Researcher: The target is an AlpA family phage regulatory protein from bacteria, possibly one domain of it.
Target sequence: MGGEIPEYGLLRLSKVLQLIPVSKTTWWAGVRSGRFPKPVKLGPHTTCWYWQDIQPLIEKPPPRS
Starting binder sequence: SLIEVIREFIEMIRRGEFSDEEFLSLADRFLENEEYFSEEYDDLADTLFMVRIYPDDEEEKENALSFLEEFLEELEAEENQ

Co-folded model of the target and the binder:
Amino acid sequence: MGGEIPEYGLLRLSKVLQLIPVSKTTWWAGVRSGRFPKPVKLGPHTTCWYWQDIQPLIEKPPPRS
Amino acid sequence: SLIEVIREFIEMIRRGEFSDEEFLSLADRFLENEEYFSEEYDDLADTLFMVRIYPDDEEEKENALSFLEEFLEELEAEENQ
């Protein structure tokens, strides 16, 4: 999309994993270690990630080897 | 069973002392219950991992206990039908 993307758009984990295809346990291990961004709570039952934190992970694909 | 896993999570969080191995073992058993996949199931999984990662967050621990108890009540109601 050519339009402006909000700096604070929110994604739930199921959407994050569609974009960054790792297992849930791999993702949470990365959150714990700092490799992946920390979540925010949108509500007591709802855990999300800011789009601006996820976007750089998609734009830097794994090495070509 | 999933009911047993949920009860173990409740006890674990109330006790407040558990190793990474204990948590991950329960989490693996929880995540193996594909017949219960739903947004609520996924939300609960996320909340449990938040408790593991942020062990000093008492508010999230209480939130997780409330969520686990609600989920357990729903599962037990379905089993008794």
């Amino acid at each position: 999309m050519g339009g402006e993307i909000p700096e604070y758009g929110l994604l739930r984990l199921s959407k994050v994993l569609q974009l960054i295809p790792v297992s849930k346990t791999t993702w949470w291990a990365g959150v714990r270690s700092g490799r992946f961004p920390k979540p925010v709570k949108l509500g007591p039952h709802t855990t999300c990630w800011y789009w601006q934190d996820i976007q750089p992970l998609i734009e830097k694909p794994p090495p070509r080897s | 069973s999933l009911i047993e896993v949920i009860r173990e999570f409740i006890e674990m969080i109330r006790r407040g002392e558990f190793s990474d191995e204990e948590f991950l073992s329960l989490a693996d058993r929880f995540l193996e219950n594909e017949e219960y996949f739903s947004e609520e199931y996924d939300d609960l999984a996320d909340t449990l991992f938040m408790v593991r990662i942020y062990p000093d967050d008492e508010e999230e621990k209480e939130n997780a206990l409330s969520f686990l108890e609600e989920f357990l009540e729903e599962l037990e109601a379905e089993e008794n039908q």
Every structure and every verdict on binding discussed here is computed; none of it is measured. The starting design is the first reference. What does the variant D20I/E60D do, with one change in the binder's helix 2 and one in helix 4?

Modeller: It is predicted to bind much more weakly, so the reference stays. In the reference, the binder's Asp20 forms a salt bridge with the target's Arg32, and its Glu60 forms one with the target's Lys41 and also packs against it. The model finds no reliable placement for the variant. Ile20 has no charge to offer Arg32, which may contribute, while Asp60 keeps its charge on a shorter side chain. The two effects can't be separated.

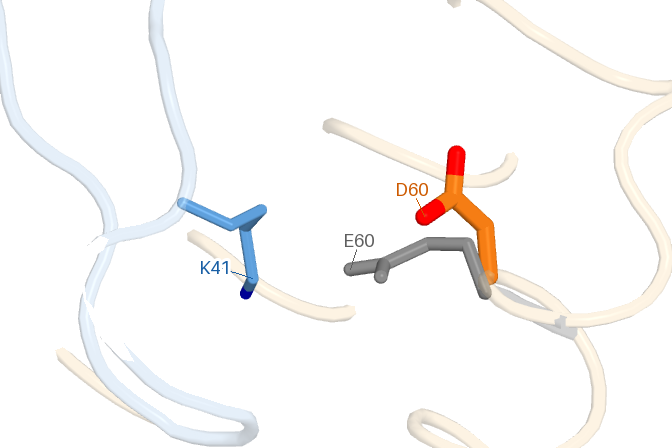
E60D near the target's Lys41, with the variant laid onto the earlier design's pose: old side chain gray, new one orange, target residue blue. Each close-up shows one of several predicted models, with close polar atoms joined by dashes; the text counts only contacts that most of the models share.

Researcher: Next is D28Q/D42G. Position 28 is in helix 2 and position 42 in helix 3. How does that variant fare?

Modeller: It is predicted to be strongly deleterious, and neither change is kept. Asp28 has no steady contact with the target, but Asp42 forms a salt bridge with the target's Lys24. Glycine has no side chain to replace it, so the loss of that charge is a plausible cause. The variant gets no dependable predicted pose, so this remains an inference.

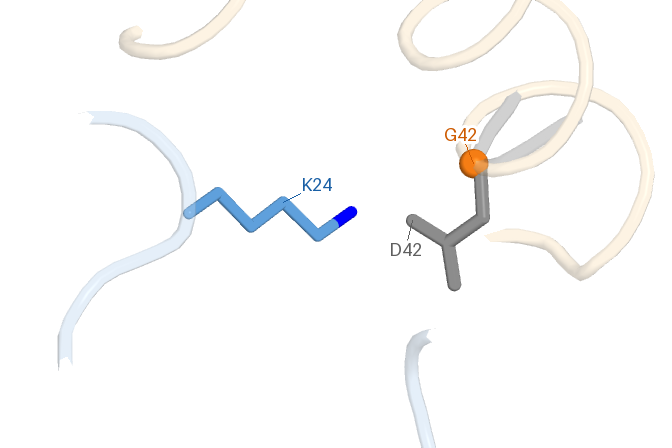
D42G beside the target's Lys24.

Researcher: What about T47D/N63M, which puts an acid in helix 3 and a greasy side chain in helix 4?

Modeller: Much weaker binding is predicted, and the reference is unchanged. Thr47 hydrogen-bonds to the target's Lys41. The side chain of Asn63 bonds to the backbone of the target's Pro44 and packs on that residue. An acid near Lys41 looks reasonable on charge alone, so the contacts don't explain the result. The model can't place this variant with any certainty, and either change could be responsible.

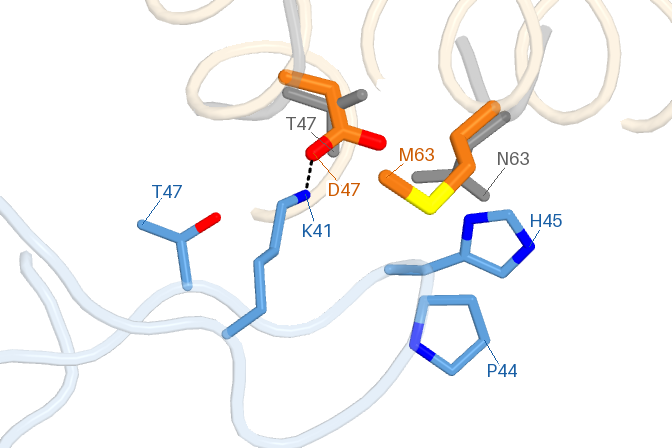
T47D and N63M near the target's Lys41, Pro44, His45 and Thr47.

Researcher: D46E/I53L looks conservative: acid for acid and greasy for greasy, both in helix 3. Is it?

Modeller: Not by the predictions, which make it far weaker than the reference. Asp46 packs against the target's Leu13 and Trp28, and Ile53 against its Trp28, Val31 and Arg32. No trustworthy pose emerges for the variant. Glu46 keeps the charge but is longer, so it may be too large for its place. I53L changes shape more than character, and its share of the loss is unknown.

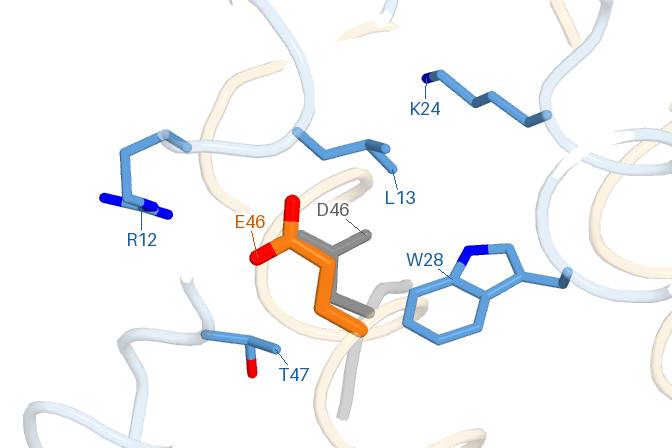
D46E near the target's Arg12, Leu13, Lys24, Trp28 and Thr47.

Researcher: Now four changes together: E32G/T47N/R52W/F71Y. Positions 47 and 52 are in helix 3, 32 in helix 2 and 71 in helix 4.

Modeller: This variant is predicted to bind more tightly, and all four changes carry forward into a new reference. Arg52 sits close to the target's Arg32, like charge near like charge. Trp52 instead packs on the target's Trp28, Ala29 and Arg32, so replacing a repelled charge with a broad aromatic is a likely contributor. The side chain of Asn47 now bonds to the backbone of the target's His45 rather than to Lys41. Positions 32 and 71 have no steady target contact before or after. Elsewhere, the binder's Leu31 gains packing on Lys24, while Asp43 loses its packing on His45 and Asn63 its bond to Pro44's backbone. The gain belongs to the set, not to any one member.

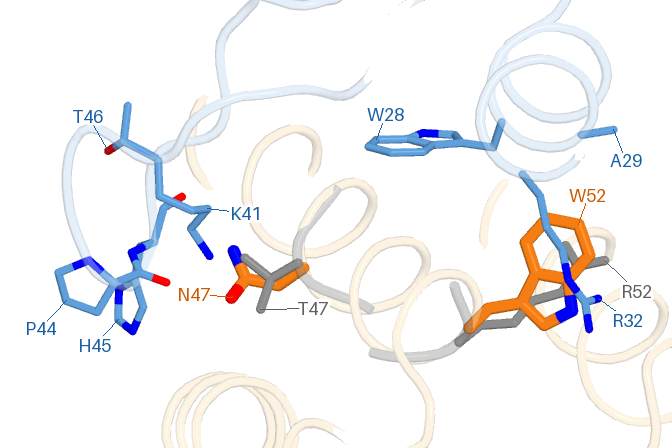
T47N and R52W near the target's Trp28, Ala29, Arg32, Lys41, Pro44, His45 and Thr46.

Researcher: On that reference, what does M50L/E69Y do, in helices 3 and 4?

Modeller: It is predicted to be beneficial, and both changes are kept. Met50 packs on the target's Trp28, Pro39, Lys41 and Thr47; Leu50 keeps all of these but Pro39. Position 69 has no steady target contact with either residue. Asn47 also loses its bond to His45's backbone. With fewer contacts listed than before, the contacts don't explain the improvement.

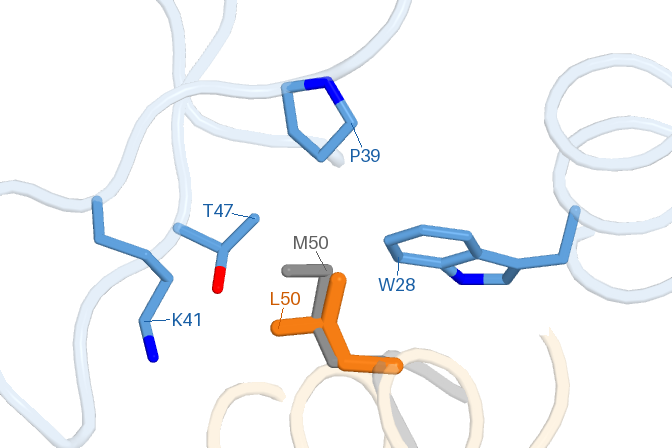
M50L near the target's Trp28, Pro39, Lys41 and Thr47.

Researcher: How about D42S/F49W, both in helix 3?

Modeller: Weaker binding is predicted, so the reference stands. Asp42's salt bridge with the target's Lys24 gives way to a marginal contact from Ser42. Trp49 still packs on the target's Trp28, as Phe49 does, and adds Thr25. Losing the negative charge opposite Lys24 probably costs more than the extra packing returns, though the pair was only tried together.

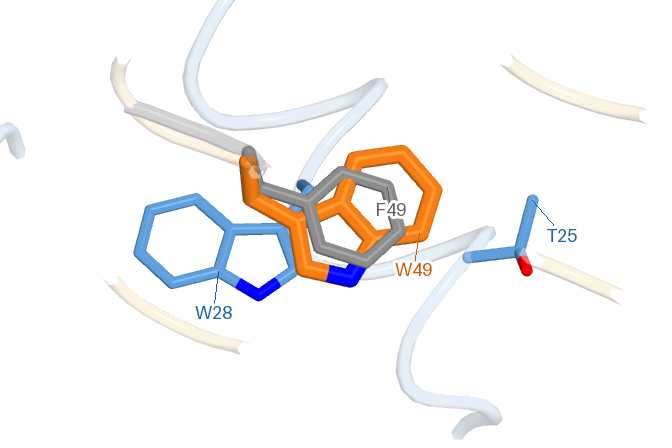
F49W near the target's Thr25 and Trp28.

Researcher: And D46F/L50M, which swaps an acid for an aromatic and puts methionine back at position 50?

Modeller: It is predicted to bind much more weakly, and neither change is adopted. In the reference, Asp46 packs on the target's Trp28 and Thr47, and Leu50 on its Trp28, Lys41 and Thr47. The variant's pose is too uncertain to read. Phe46 is bulkier and uncharged, which may suit this spot badly. Met50 was tolerated in the starting design, so it seems the less likely culprit, but that isn't tested here.

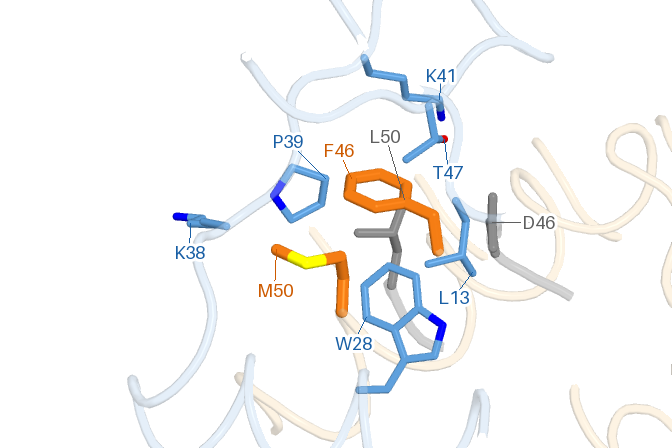
D46F and L50M near the target's Leu13, Trp28, Lys38, Pro39, Lys41 and Thr47.

Researcher: Suppose two greasy positions get larger aromatics: I53F in helix 3 with F67W in helix 4.

Modeller: The prediction is strongly deleterious, and the reference doesn't move. Ile53 packs on the target's Trp28, Val31 and Arg32, while Phe67 packs on its His45. The model fails to settle on an arrangement for the variant. Both new side chains are larger, so crowding is a reasonable guess, at one position or both.

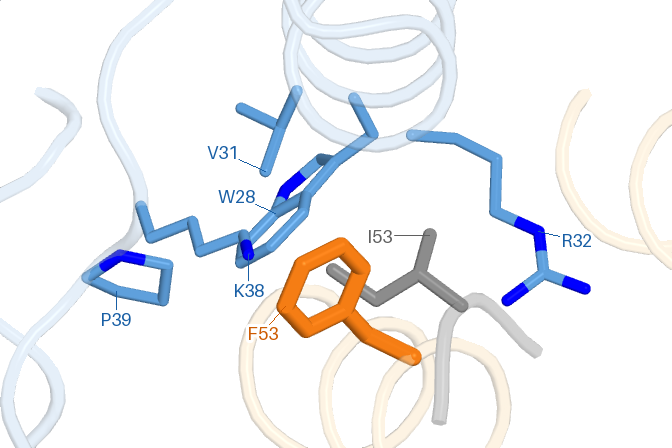
I53F near the target's Trp28, Val31, Arg32, Lys38 and Pro39.

Researcher: What does D43N/D46E/I53R/F67L do, with three changes in helix 3 and one in helix 4?

Modeller: Much weaker binding again is predicted, and nothing is carried forward. Asp43 has a salt bridge with the target's Arg12, Asp46 packs on Trp28 and Thr47, Ile53 on Trp28, Val31 and Arg32, and Phe67 on His45. The variant yields no pose worth interpreting. Charge offers one possible reason: Asn43 gives up the negative charge facing Arg12, and Arg53 brings a positive one towards Arg32. Four changes at once leave the blame shared.

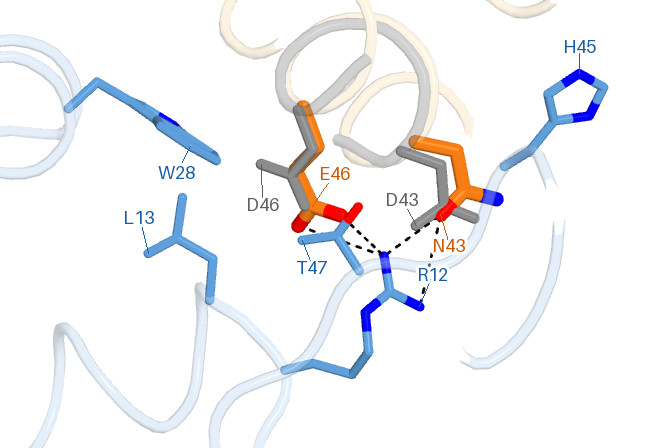
D43N and D46E near the target's Arg12, Leu13, Trp28, His45 and Thr47.

Researcher: L24F/L31F/F49Y/E70Q is mostly aromatic, with two changes in helix 2, one in helix 3 and one in helix 4. Where does it land?

Modeller: It is predicted to bind more weakly, and the reference holds. Phe24 packs on the target's Thr25, which Leu24 only grazes. Phe31 loses Leu31's packing on Lys24. Tyr49 keeps Phe49's packing on Trp28 and adds a hydrogen bond to Thr25, while position 70 stays at the margin of His45. Asn47 gains a bond to Pro44's backbone, and both Ser66 and the backbone of Asn63 gain bonds to His45. More contacts accompany a worse prediction, so the contacts don't explain it.

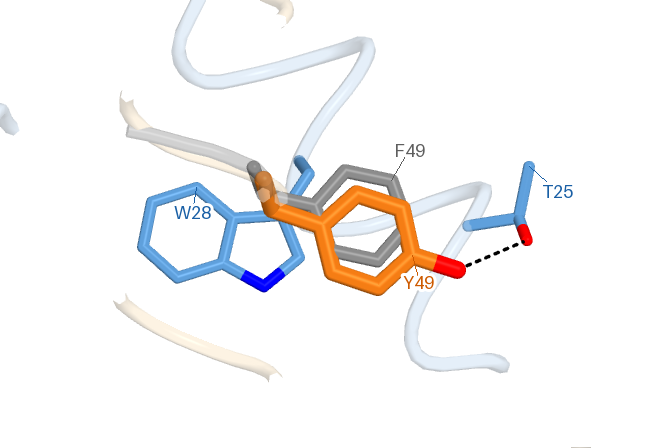
F49Y near the target's Thr25 and Trp28.

Researcher: Consider L31Q/N47S/L50G/F67Y, spread over helices 2, 3 and 4.

Modeller: That one is predicted to be far weaker, and it is set aside. Leu31 packs on the target's Lys24, Leu50 on Trp28, Lys41 and Thr47, and Phe67 on His45; Asn47 makes only light contact with Lys41, Pro44 and His45. The variant has no well-defined pose. Gly50 removes a side chain that packs on three target residues, which is a likely part of the loss, but not a proven one.

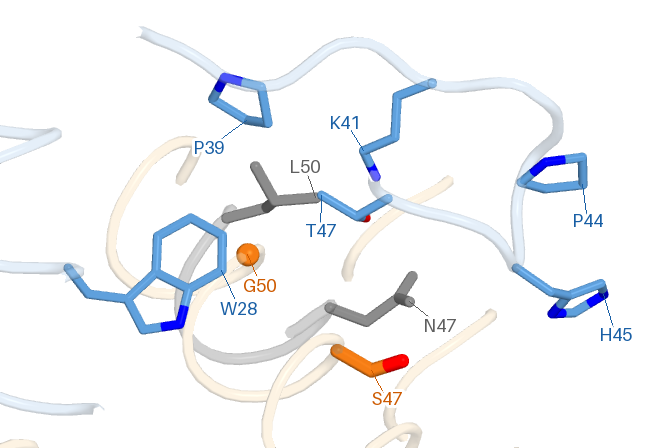
N47S and L50G near the target's Trp28, Pro39, Lys41, Pro44, His45 and Thr47.

Researcher: And D42F/E60D, trading an acid for an aromatic in helix 3 and shortening another acid in helix 4?

Modeller: Strongly deleterious, according to the predictions, so the reference remains. Asp42's salt bridge with the target's Lys24 is replaced by a hydrogen bond from Phe42's own backbone. Asp60 keeps the salt bridge with Lys41, and Asp57 adds another to the same lysine. Asp46 loses its packing on Thr47. The missing charge at position 42 is the plainest suspect.

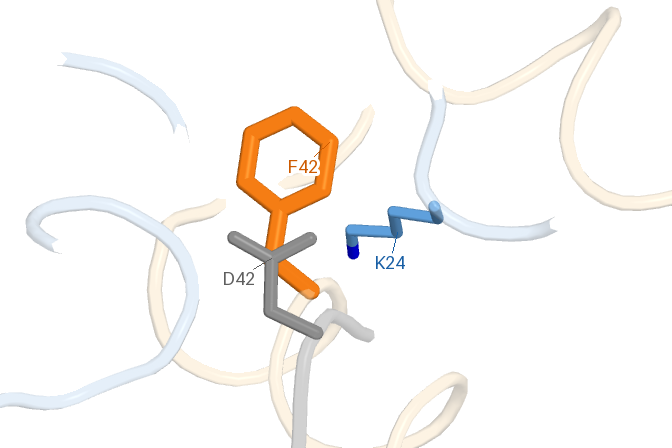
D42F near the target's Lys24.

Researcher: D42E/E60N/N63D/Y69E reshuffles charge and polarity in helices 3 and 4. What follows?

Modeller: It is predicted to be neutral, and the reference is left as it is. Glu42 preserves the salt bridge with the target's Lys24. Asn60 replaces a salt bridge to Lys41 with a hydrogen bond, while Asp63 forms a new salt bridge there and still packs on Pro44. Asn47 gains a bond to Pro44's backbone, and position 69 has no steady contact either way. Charge given up at position 60 and regained at 63 may roughly balance.

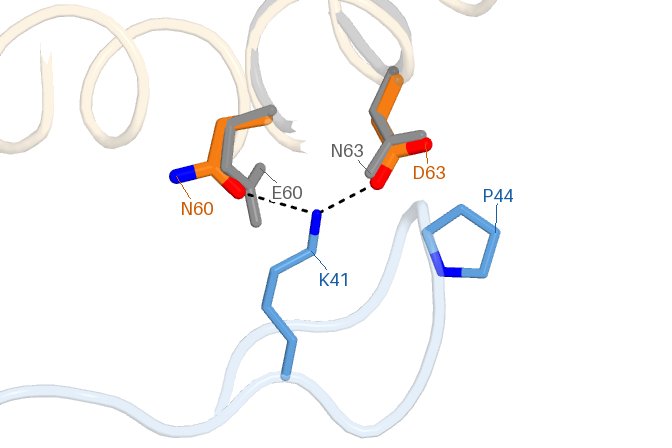
E60N and N63D near the target's Lys41 and Pro44.

Researcher: What about I53A/K61V, which trims a side chain in helix 3 and removes a charge in helix 4?

Modeller: Tighter binding is predicted, and both changes join the reference. Ile53 packs on the target's Trp28, Val31 and Arg32; Ala53 keeps only Arg32. Its neighbours gain: Asp43 packs on His45, Phe49 on Thr25 and Tyr54 on Val31. Leu31 loses its packing on Lys24, and Leu50 its packing on Thr47. A smaller residue at 53 may leave room for those neighbours, though K61V, without steady target contact, came along too.

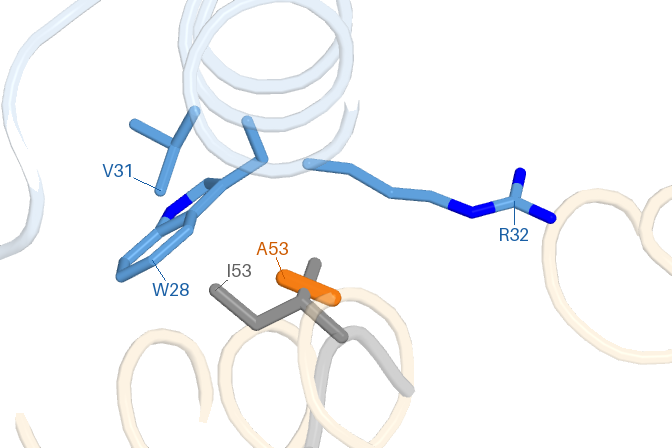
I53A near the target's Trp28, Val31 and Arg32.

Researcher: F18Y/E58P changes a loop residue and one in helix 4. Does either matter?

Modeller: Together they do: the variant is predicted to bind much more weakly and isn't adopted. Neither position has steady target contact before or after. Asn63 gains two bonds, from its side chain to Pro44's backbone and from its own backbone to His45, and Ser66 also bonds to His45. Asp43 loses its packing on His45, and Glu60 its packing on Lys41. These mixed shifts don't explain so large a drop.

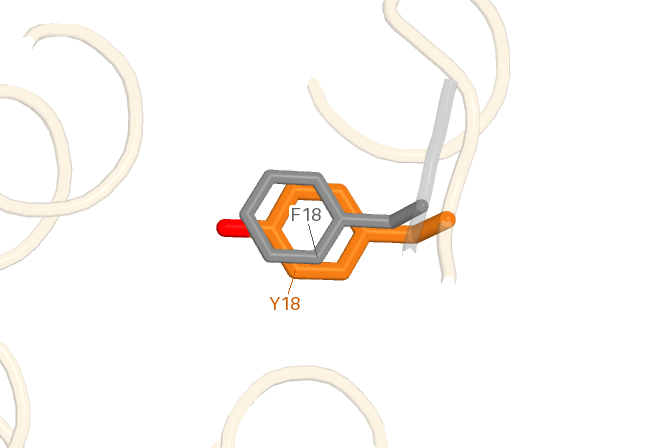
F18Y, with no target residue close enough to be drawn.

Researcher: How does E60Y/E78A compare, with both changes in helix 4?

Modeller: It is predicted to be neutral, so the reference is retained. Glu60 packs on the target's Lys41 and forms a salt bridge with it. Tyr60 gives up the salt bridge but packs on both Lys38 and Lys41, and that wider packing may offset the lost charge. Position 78 has no steady target contact with either residue.

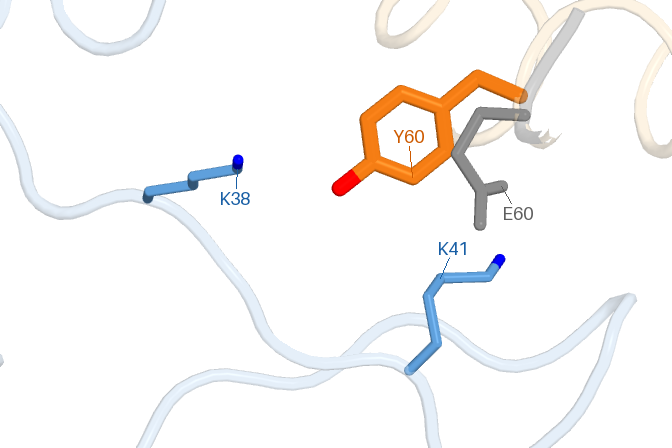
E60Y near the target's Lys38 and Lys41.

Researcher: Then D20N/L31F/F49Q/F67V, across helices 2, 3 and 4?

Modeller: Far weaker binding is predicted, and the reference is unaltered. Asn20 loses Asp20's salt bridge with the target's Arg32. Gln49 keeps packing on Trp28 and bonds to Arg32 but loses Thr25, and Phe31 loses a slight contact with Lys24. Val67 still packs on His45 and adds Pro44. Elsewhere, Trp52 loses Trp28 and Ala29, and Asp43 exchanges its salt bridge with Arg12 for a hydrogen bond to His45. New polar contacts from Asp57 to Lys38 and Glu70 to His45 don't rescue the variant. Lost charge at 20 and lost aromaticity at 49 are both plausible causes.

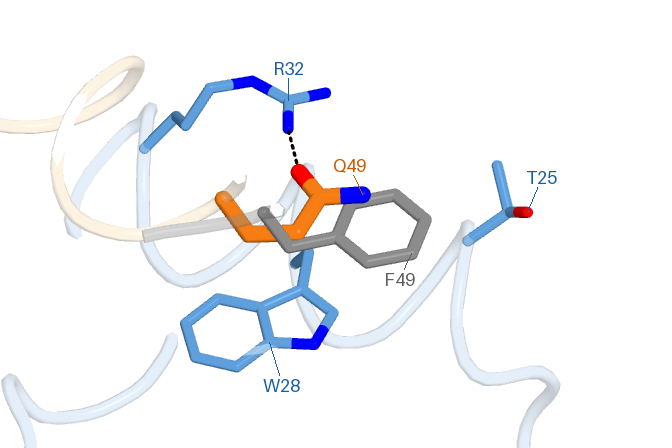
F49Q near the target's Thr25, Trp28 and Arg32.

Researcher: And D20W/D46R/Y54L/N63M, which removes two acids, a loop tyrosine and a polar residue in helix 4?

Modeller: It is predicted to be strongly deleterious, and none of it is kept. Asp20 has its salt bridge with the target's Arg32; Asp46 packs on Leu13, Trp28 and Thr47, Tyr54 on Val31 and Lys38, and Asn63 on Pro44. The model offers no settled pose for the variant. Losing the negative charge opposite Arg32 is one likely cost among four changes.

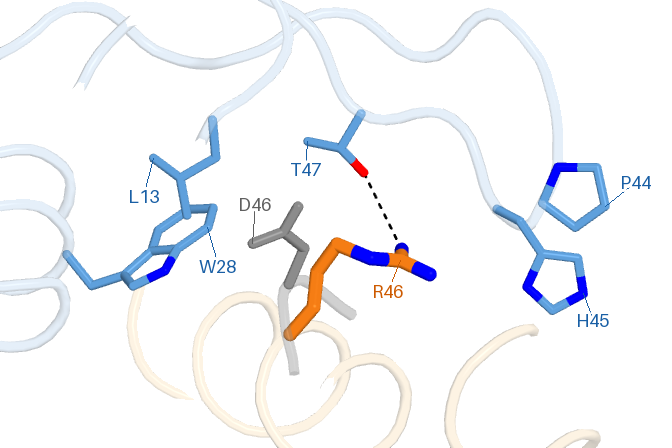
D46R near the target's Leu13, Trp28, Pro44, His45 and Thr47.

Researcher: Which design is the overall best, then?

Modeller: The reference set by I53A/K61V. Against the starting design it carries E32G/T47N/M50L/R52W/I53A/K61V/E69Y/F71Y and is predicted to bind far more tightly.
Final binder sequence: SLIEVIREFIEMIRRGEFSDEEFLSLADRFLGNEEYFSEEYDDLADNLFLVWAYPDDEEEVENALSFLYEYLEELEAEENQ

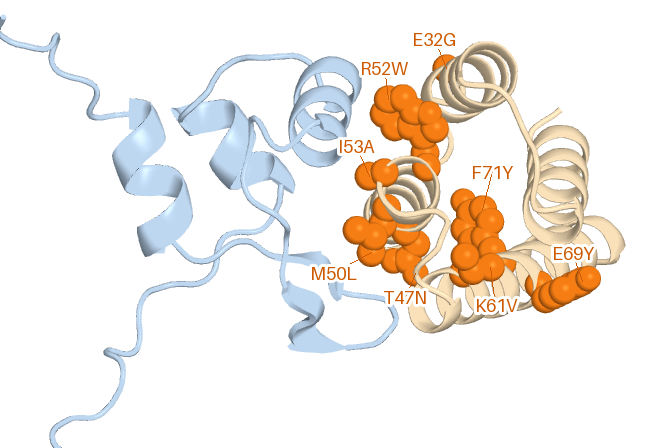
The whole final complex, with the target pale blue, the binder pale orange and the side chains that differ from the start shown as orange spheres.

Researcher: What does this target want from a binder?

Modeller: The predictions favor acids facing its basic residues. Binder position 42 is the clearest case: Asp or Glu pairs with Lys24, while every variant with Gly, Ser or Phe there is predicted to be weaker. Asp20 opposite Arg32 and Asp43 opposite Arg12 look worth keeping, though their replacements were only tried alongside other changes. Position 60, near Lys41, is more forgiving: Asn and Tyr both appear in neutral variants.

The second need is well-sized packing around Trp28. Phe49 is favored over Trp, Tyr or Gln, Leu50 over Gly, and Trp52 over an arginine that crowds Arg32. Position 53 favors small Ala; Leu, Phe and Arg there all appear in much weaker variants. Asp46 also seems particular, since Glu, Phe and Arg all accompany large losses. At the edge, Phe67 on His45 is best left alone, Asn63 or Asp63 suits Pro44 better than Met, and Tyr54 is worth keeping on Val31 and Lys38.

So the predictions advise against removing acids that face Lys24 or Arg32, adding positive charge near Arg32, or enlarging positions 46 and 53. They also advise against counting contacts as proof, because some variants gain contacts and are still predicted to bind more weakly. Most changes were tested in groups, so each single-position lesson is a lead to test alone.